# Antibody replacements against a bacterial HTH cro/C1-type protein

A phenylalanine sits in a helix directly after two glutamates, placing an oily ring beside an acidic patch. It marks the site on our target, a bacterial HTH cro/C1-type domain-containing protein. The binder is an antibody Fv, numbered sequentially along each chain. Every structure and binding outcome here is a prediction from modelling, not a measurement.

Target: MRKVPYPHPGELLLEEFLKPIGITQYRLAKEIGVPQRRIGEIVTGTRAITVDTGLRLSRFFGMSEDFWIGLQMDYDATKAKDSLAKTLAKIKPWTLREVHSGTPASQSTEADGEDSASLEQLQTLQG

Starting design: VH: QVQLVQSGAEVKKPGASVKVSCKAFGYTSTRYLSHWVRQAPGQGLEWVGWIVFSYGYANYAQKFQGRVTMTRDTSISTAYMELSRLRSDDTAVYYCARAEKDEPGLGIWGQGTMVTVSS VL: DIQMTQSPSSVSASVGDRVTIACRASESVLDVLNWYQQRPGKAPQLLIYAASTLQSGVPSRFSGSGSGTDFTLTINSLQPEDFATYYCQQELRPPVTFGGGTKLEIK

Predicted starting complex, target first:
Amino acid sequence: MRKVPYPHPGELLLEEFLKPIGITQYRLAKEIGVPQRRIGEIVTGTRAITVDTGLRLSRFFGMSEDFWIGLQMDYDATKAKDSLAKTLAKIKPWTLREVHSGTPASQSTEADGEDSASLEQLQTLQG
Amino acid sequence: QVQLVQSGAEVKKPGASVKVSCKAFGYTSTRYLSHWVRQAPGQGLEWVGWIVFSYGYANYAQKFQGRVTMTRDTSISTAYMELSRLRSDDTAVYYCARAEKDEPGLGIWGQGTMVTVSS
Amino acid sequence: DIQMTQSPSSVSASVGDRVTIACRASESVLDVLNWYQQRPGKAPQLLIYAASTLQSGVPSRFSGSGSGTDFTLTINSLQPEDFATYYCQQELRPPVTFGGGTKLEIK
């Protein structure tokens, strides 16, 4: 069980954007066209940032489209790794050494963390 | 309360890189944006970018995309700005700045770092 | 990008005068507008945030007003220490942008 806290994306939104800029949660919700309750639940950590909300936030703050979405994904992955540690340890990585010229190119997921643009099995997330 | 202390002045040749540091002293947390603002001699203030100190994500003004990198070291409360492929028009004082806790605006500024780019 | 236009670029005034500096944003910045004072050779200092809120320790002769796109800094009864350059700044959306500055000089 992880004892070191990792901040919810909503904490980053509240503490590093809204408070220093001086924008209320109500004002943010109005400007990005979402219910105020959604912002309130996000900043308290009871609601995830969806793709929809993440795109709206990135547009409003003038950031890359994947900033808030990626932040939420990182948080969810970290939390899932903690709860799934034993389950994931039982899964054996698929290796790429059997893939040679003449094999039809497939959209492979990452077999190991060392692959570039390869099979997207997510081995790079185990680091 | 919180003070920002920057590294000393630098003299560089065109094409070189410079890395400026900004160390926070006093009661500090990792929950802030660290801004970098520059001022060429006799000119106004120009925003270079910010870094989210806790996460390490940076957002740069378009003018500096591809030449600037902002990083931080949370263990020593220090933010960094590196500017590469320096030109003479990069000669400026470079400031780090941040908000006071729970207050809008850039209430806390470093003393500035003069970077001079000359052949 | 939100452009910040300050006027005038410079003002000559005497101690005791009232000075008004204008700042216009190219699109609404709500009230997320700050004012800074910069004395020669020094870092900028925050005077006003949220358009009209004075930073702690700032004399009451300074005031800010406006919202949306049009903002004003007013200095009542100028003092010798007020001769400096003043900048408005929006921080609602990156890129953070400053006005071009207003230099206040002694007449």

## 1. Light-chain position 93

Q: What happens on changing light-chain arginine 93 to glutamate, in CDR-L3?

A: The design greatly underperforms in silico, so the start remains the working design. Arg93 lies against target Phe60 and Phe61, whereas the variant cannot be placed reliably. A shorter, negative side chain probably suits these aromatic rings poorly.

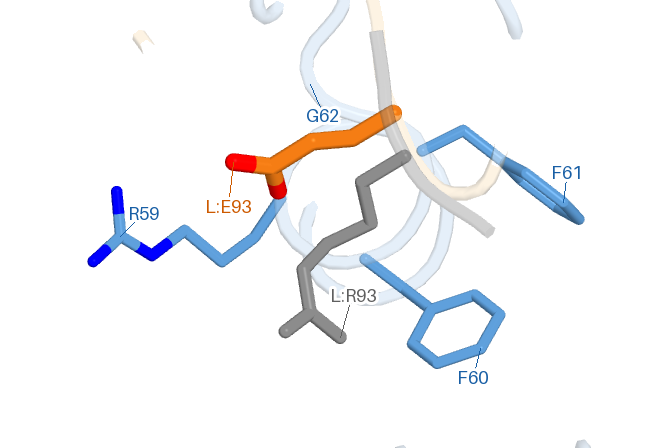
Light-chain arginine 93 (gray) to glutamate (orange), with target Arg59, Phe60, Phe61 and Gly62 in blue. Each close-up shows one of several predicted models, with close polar atoms joined by dashes; a bond that most other predictions lack is treated as absent in the text.

## 2. Heavy-chain position 57

Q: How does heavy-chain tyrosine 57 to alanine, in CDR-H2, fare?

A: It outperforms the start in silico and becomes the working design. Alanine gives up a hydrogen bond to target Ser64 but still touches target Phe67. Among other shifts, heavy-chain Trp50 and Val52 reach target Ile21 and Phe67 respectively, while heavy-chain Asp102 loses its salt bridge to target Lys19. Removing bulk may let the loop settle against the hydrophobic surface.

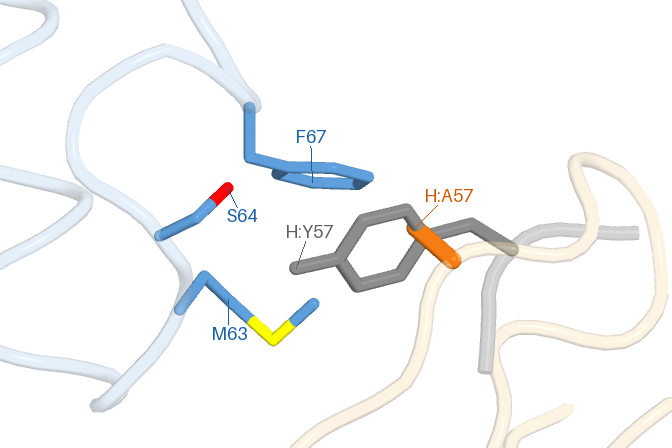
Heavy-chain tyrosine 57 to alanine, with target Met63, Ser64 and Phe67.

## 3. Light-chain position 91

Q: What follows from light-chain glutamate 91 to leucine, in CDR-L3?

A: The replacement is predicted to be tolerated, without gain, and is not kept. Either side chain rests on target Ile21, suggesting that this contact needs no charge. Heavy-chain Trp50 loses touch with that same isoleucine.

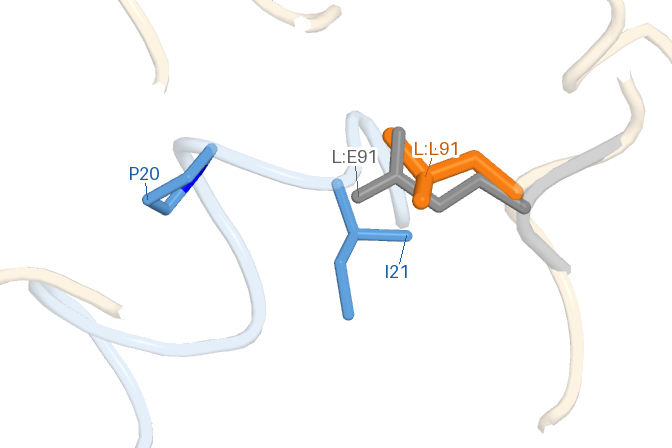
Light-chain glutamate 91 to leucine, with target Pro20 and Ile21.

## 4. Heavy-chain position 32

Q: What is the effect of heavy-chain tyrosine 32 to phenylalanine, in CDR-H1?

A: The two designs are about level in silico, and tyrosine stays. Both rings only graze target Glu16, so the hydroxyl appears to contribute little.

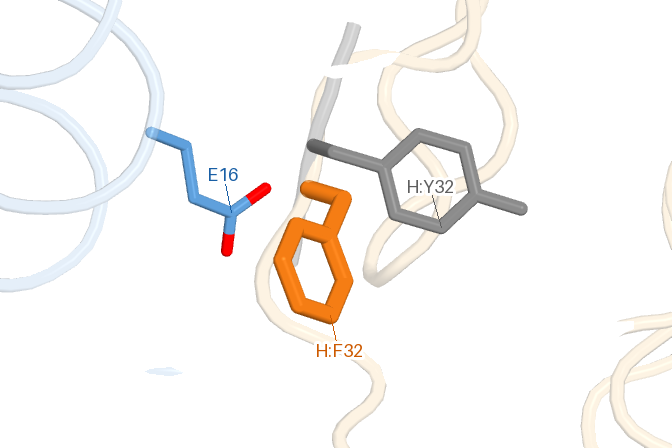
Heavy-chain tyrosine 32 to phenylalanine, with target Glu16.

## 5. Heavy-chain position 105

Q: How does heavy-chain glycine 105 to alanine, in CDR-H3, compare?

A: It is predicted to be damaging, so glycine remains. Both residues form a backbone-to-backbone hydrogen bond with target Pro20, and the contacts leave the loss unexplained. The added methyl may crowd the site or strain the loop.

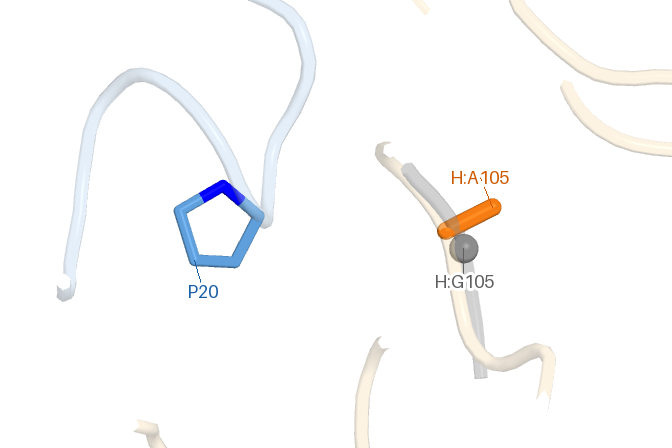
Heavy-chain glycine 105 to alanine, with target Pro20.

## 6. Heavy-chain position 55

Q: What comes of heavy-chain tyrosine 55 to arginine, in CDR-H2?

A: Predicted to be advantageous, this replacement joins heavy-chain Ala57 in the working design. Tyrosine contacts target Tyr6, Phe67 and Leu71 and hydrogen-bonds to target Asp74. Arginine lies along target Leu12 and Leu71.

Heavy-chain Leu33 and Trp50 pick up target Ile21 and Phe61 respectively, although heavy-chain Val52 and Asn59 shed some packing. No new salt bridge appears, so the benefit may come from arginine's flexible carbon chain and the repacking around it.

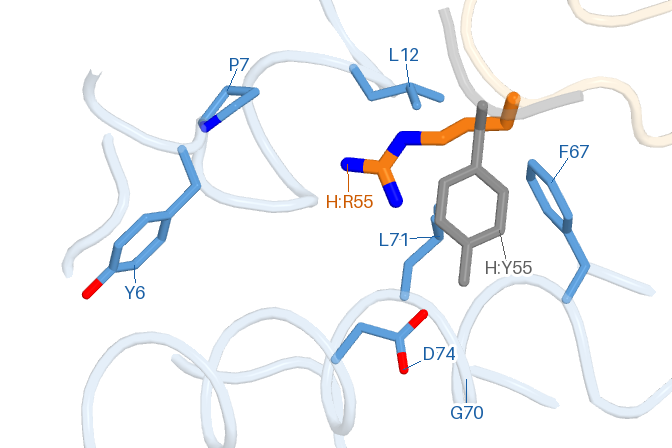
Heavy-chain tyrosine 55 to arginine, with target Tyr6, Leu12, Phe67, Leu71 and Asp74.

## 7. Heavy-chain position 52

Q: How does heavy-chain valine 52 to methionine, in CDR-H2, fare?

A: This design underperforms in silico and is set aside. Valine nestles among target Phe17, Met63 and Phe67. Methionine keeps Phe67 but trades the others for target Leu12, Glu16 and Leu71, while heavy-chain Leu33 and Trp50 lose hydrophobic contacts. The longer side chain seems to disturb its neighbours' fit.

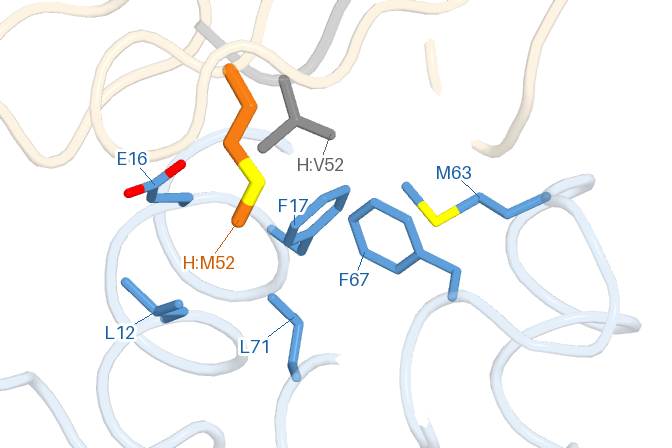
Heavy-chain valine 52 to methionine, with target Leu12, Glu16, Phe17, Met63, Phe67 and Leu71.

## 8. Heavy-chain position 105

Q: What happens on changing heavy-chain glycine 105 to phenylalanine?

A: The replacement is predicted to be severely damaging and is dropped. Glycine's backbone bonds to that of target Pro20, but the variant has no dependable modelled arrangement. Together with the alanine result, this suggests little room for any side chain.

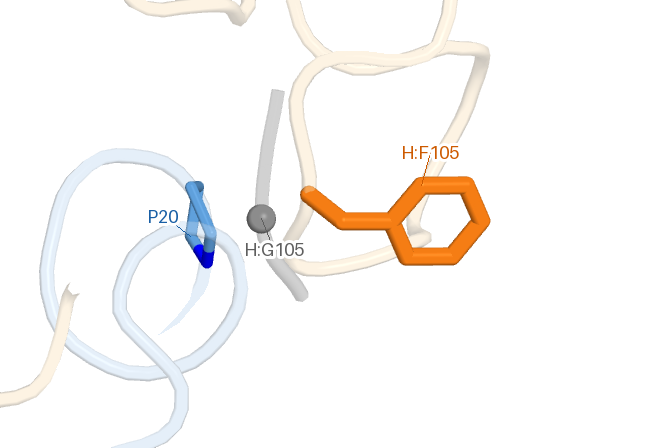
Heavy-chain glycine 105 to phenylalanine, with target Pro20.

## 9. Heavy-chain position 52

Q: What is the effect of heavy-chain valine 52 to phenylalanine?

A: In silico it underperforms by a wide margin, so valine stays. No trustworthy complex emerges from which to read new contacts. As with methionine, the space among target Phe17, Met63 and Phe67 is probably too small, and a rigid ring would adapt even less.

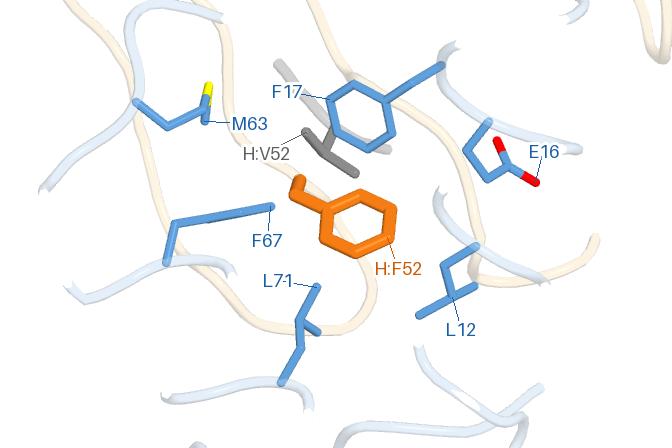
Heavy-chain valine 52 to phenylalanine, with target Phe17, Met63 and Phe67.

## 10. Heavy-chain position 57

Q: What follows from heavy-chain alanine 57 to methionine?

A: The change is predicted to be damaging, and alanine is retained. Both touch target Phe67, so the extra length finds no new partner. Since tyrosine also trails alanine, small size is the likeliest preference here.

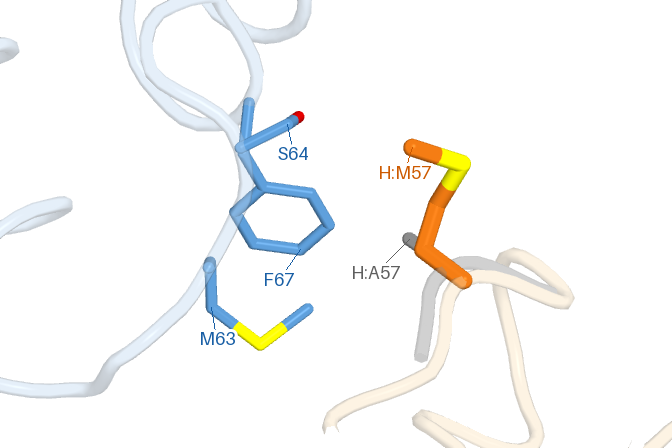
Heavy-chain alanine 57 to methionine, with target Met63, Ser64 and Phe67.

## 11. Light-chain position 30

Q: How does light-chain leucine 30 to phenylalanine, in CDR-L1, compare?

A: It outperforms the working design in silico and is carried forward. Both residues lean on target Arg27, which light-chain Leu92 now also contacts. A flat aromatic ring can pair well with arginine's positive, planar tip, which may explain the gain.

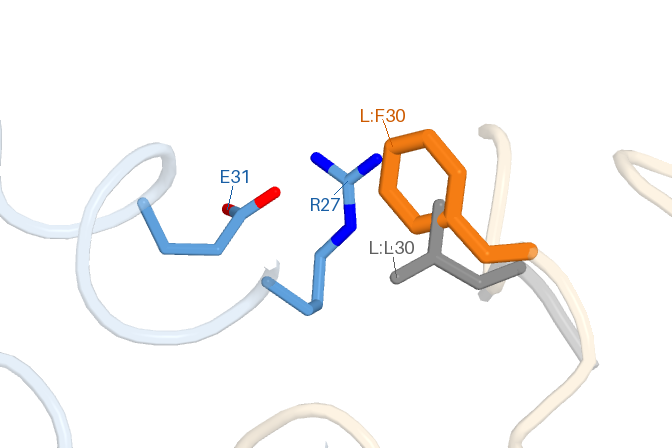
Light-chain leucine 30 to phenylalanine, with target Arg27 and Glu31.

## 12. Heavy-chain position 54

Q: What comes of heavy-chain serine 54 to arginine, in CDR-H2?

A: Arginine is predicted to be tolerated but no better, so serine remains. A hydrogen bond to target Glu16 gives way to salt bridges with target Glu11 and Glu16. Heavy-chain Arg55 gains a hydrogen bond to target Tyr6, while heavy-chain Arg31 loses its packing against target Glu11. Competition between arginines for one acidic patch may cancel the benefit.

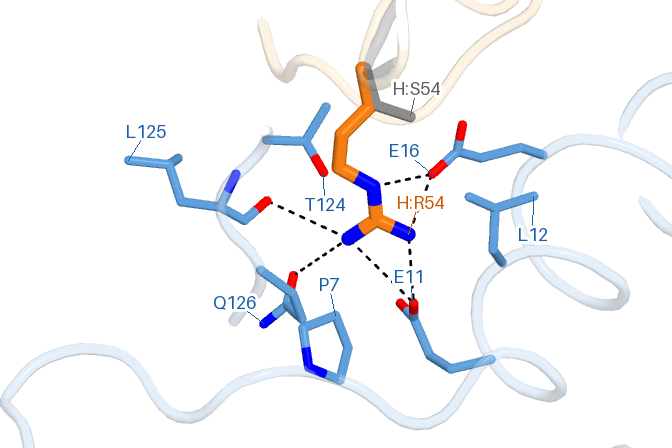
Heavy-chain serine 54 to arginine, with target Pro7, Glu11, Leu12 and Glu16.

## 13. Heavy-chain position 59

Q: How does heavy-chain asparagine 59 to glutamine, in CDR-H2, fare?

A: The design underperforms in silico and is not adopted. Glutamine still touches target Gly62 but lacks asparagine's hydrogen bond to the backbone of target Phe61. Heavy-chain Trp50, Val52 and Arg55 also lose some packing. The extra methylene probably pushes the amide out of position.

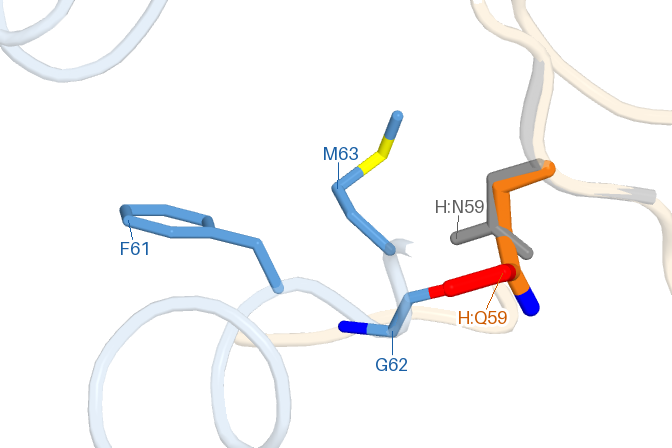
Heavy-chain asparagine 59 to glutamine, with the old binder superimposed on the new pose beside target Phe61, Gly62 and Met63.

## 14. Heavy-chain position 104

Q: What happens on changing heavy-chain proline 104 to aspartate, in CDR-H3?

A: This replacement is predicted to be highly damaging, and proline stays. Proline sits against target Gly22, while the variant's placement is too uncertain to interpret. Aspartate may both loosen the loop and bring charge to a largely nonpolar spot.

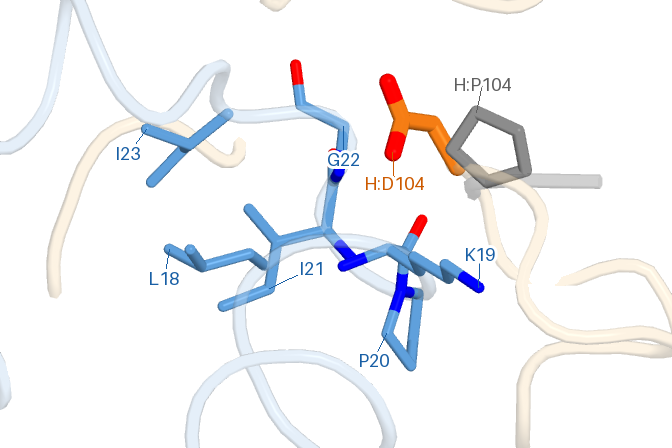
Heavy-chain proline 104 to aspartate, overlaid on the earlier design's pose beside target Pro20, Ile21 and Gly22.

## The resulting design

The best design combines heavy-chain tyrosine 57 to alanine, heavy-chain tyrosine 55 to arginine and light-chain leucine 30 to phenylalanine. It far outperforms the start in silico, and its interface is modelled with confidence.

Final design: VH: QVQLVQSGAEVKKPGASVKVSCKAFGYTSTRYLSHWVRQAPGQGLEWVGWIVFSRGAANYAQKFQGRVTMTRDTSISTAYMELSRLRSDDTAVYYCARAEKDEPGLGIWGQGTMVTVSS VL: DIQMTQSPSSVSASVGDRVTIACRASESVFDVLNWYQQRPGKAPQLLIYAASTLQSGVPSRFSGSGSGTDFTLTINSLQPEDFATYYCQQELRPPVTFGGGTKLEIK

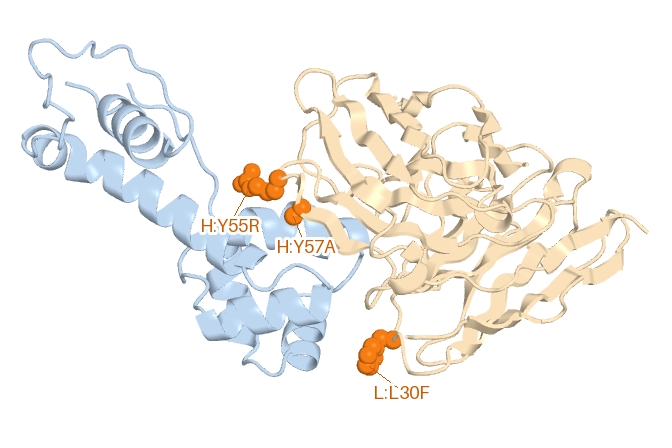
The whole final complex, with the target pale blue, the binder pale orange and side chains that differ from the start as orange spheres.

## What this target wants

The predictions favor closely fitted cover for the target's hydrophobic Phe17, Ile21, Phe61, Met63 and Phe67. Heavy-chain Leu33 and Trp50 supply it alongside a compact Val52 and a small Ala57, with flexible Arg55 reaching target Leu12 and Leu71. Heavy-chain Asn59 and Gly105 hydrogen-bond to the target's backbone, and heavy-chain Pro104 fits against target Gly22.

At the charged edges, heavy-chain Arg31 pairs with target Glu11 and Glu16, and an aromatic ring is favored at light-chain position 30, against target Arg27. Light-chain Arg93 combines packing on target Phe60 with a salt bridge to target Glu31. Heavy-chain positions 32 and 54 and light-chain position 91 accept the replacements tried, without predicted gain.

The predictions argue against added bulk at heavy-chain positions 52, 57 and 105, a longer amide at heavy-chain position 59, and acidic side chains at heavy-chain position 104 or light-chain position 93.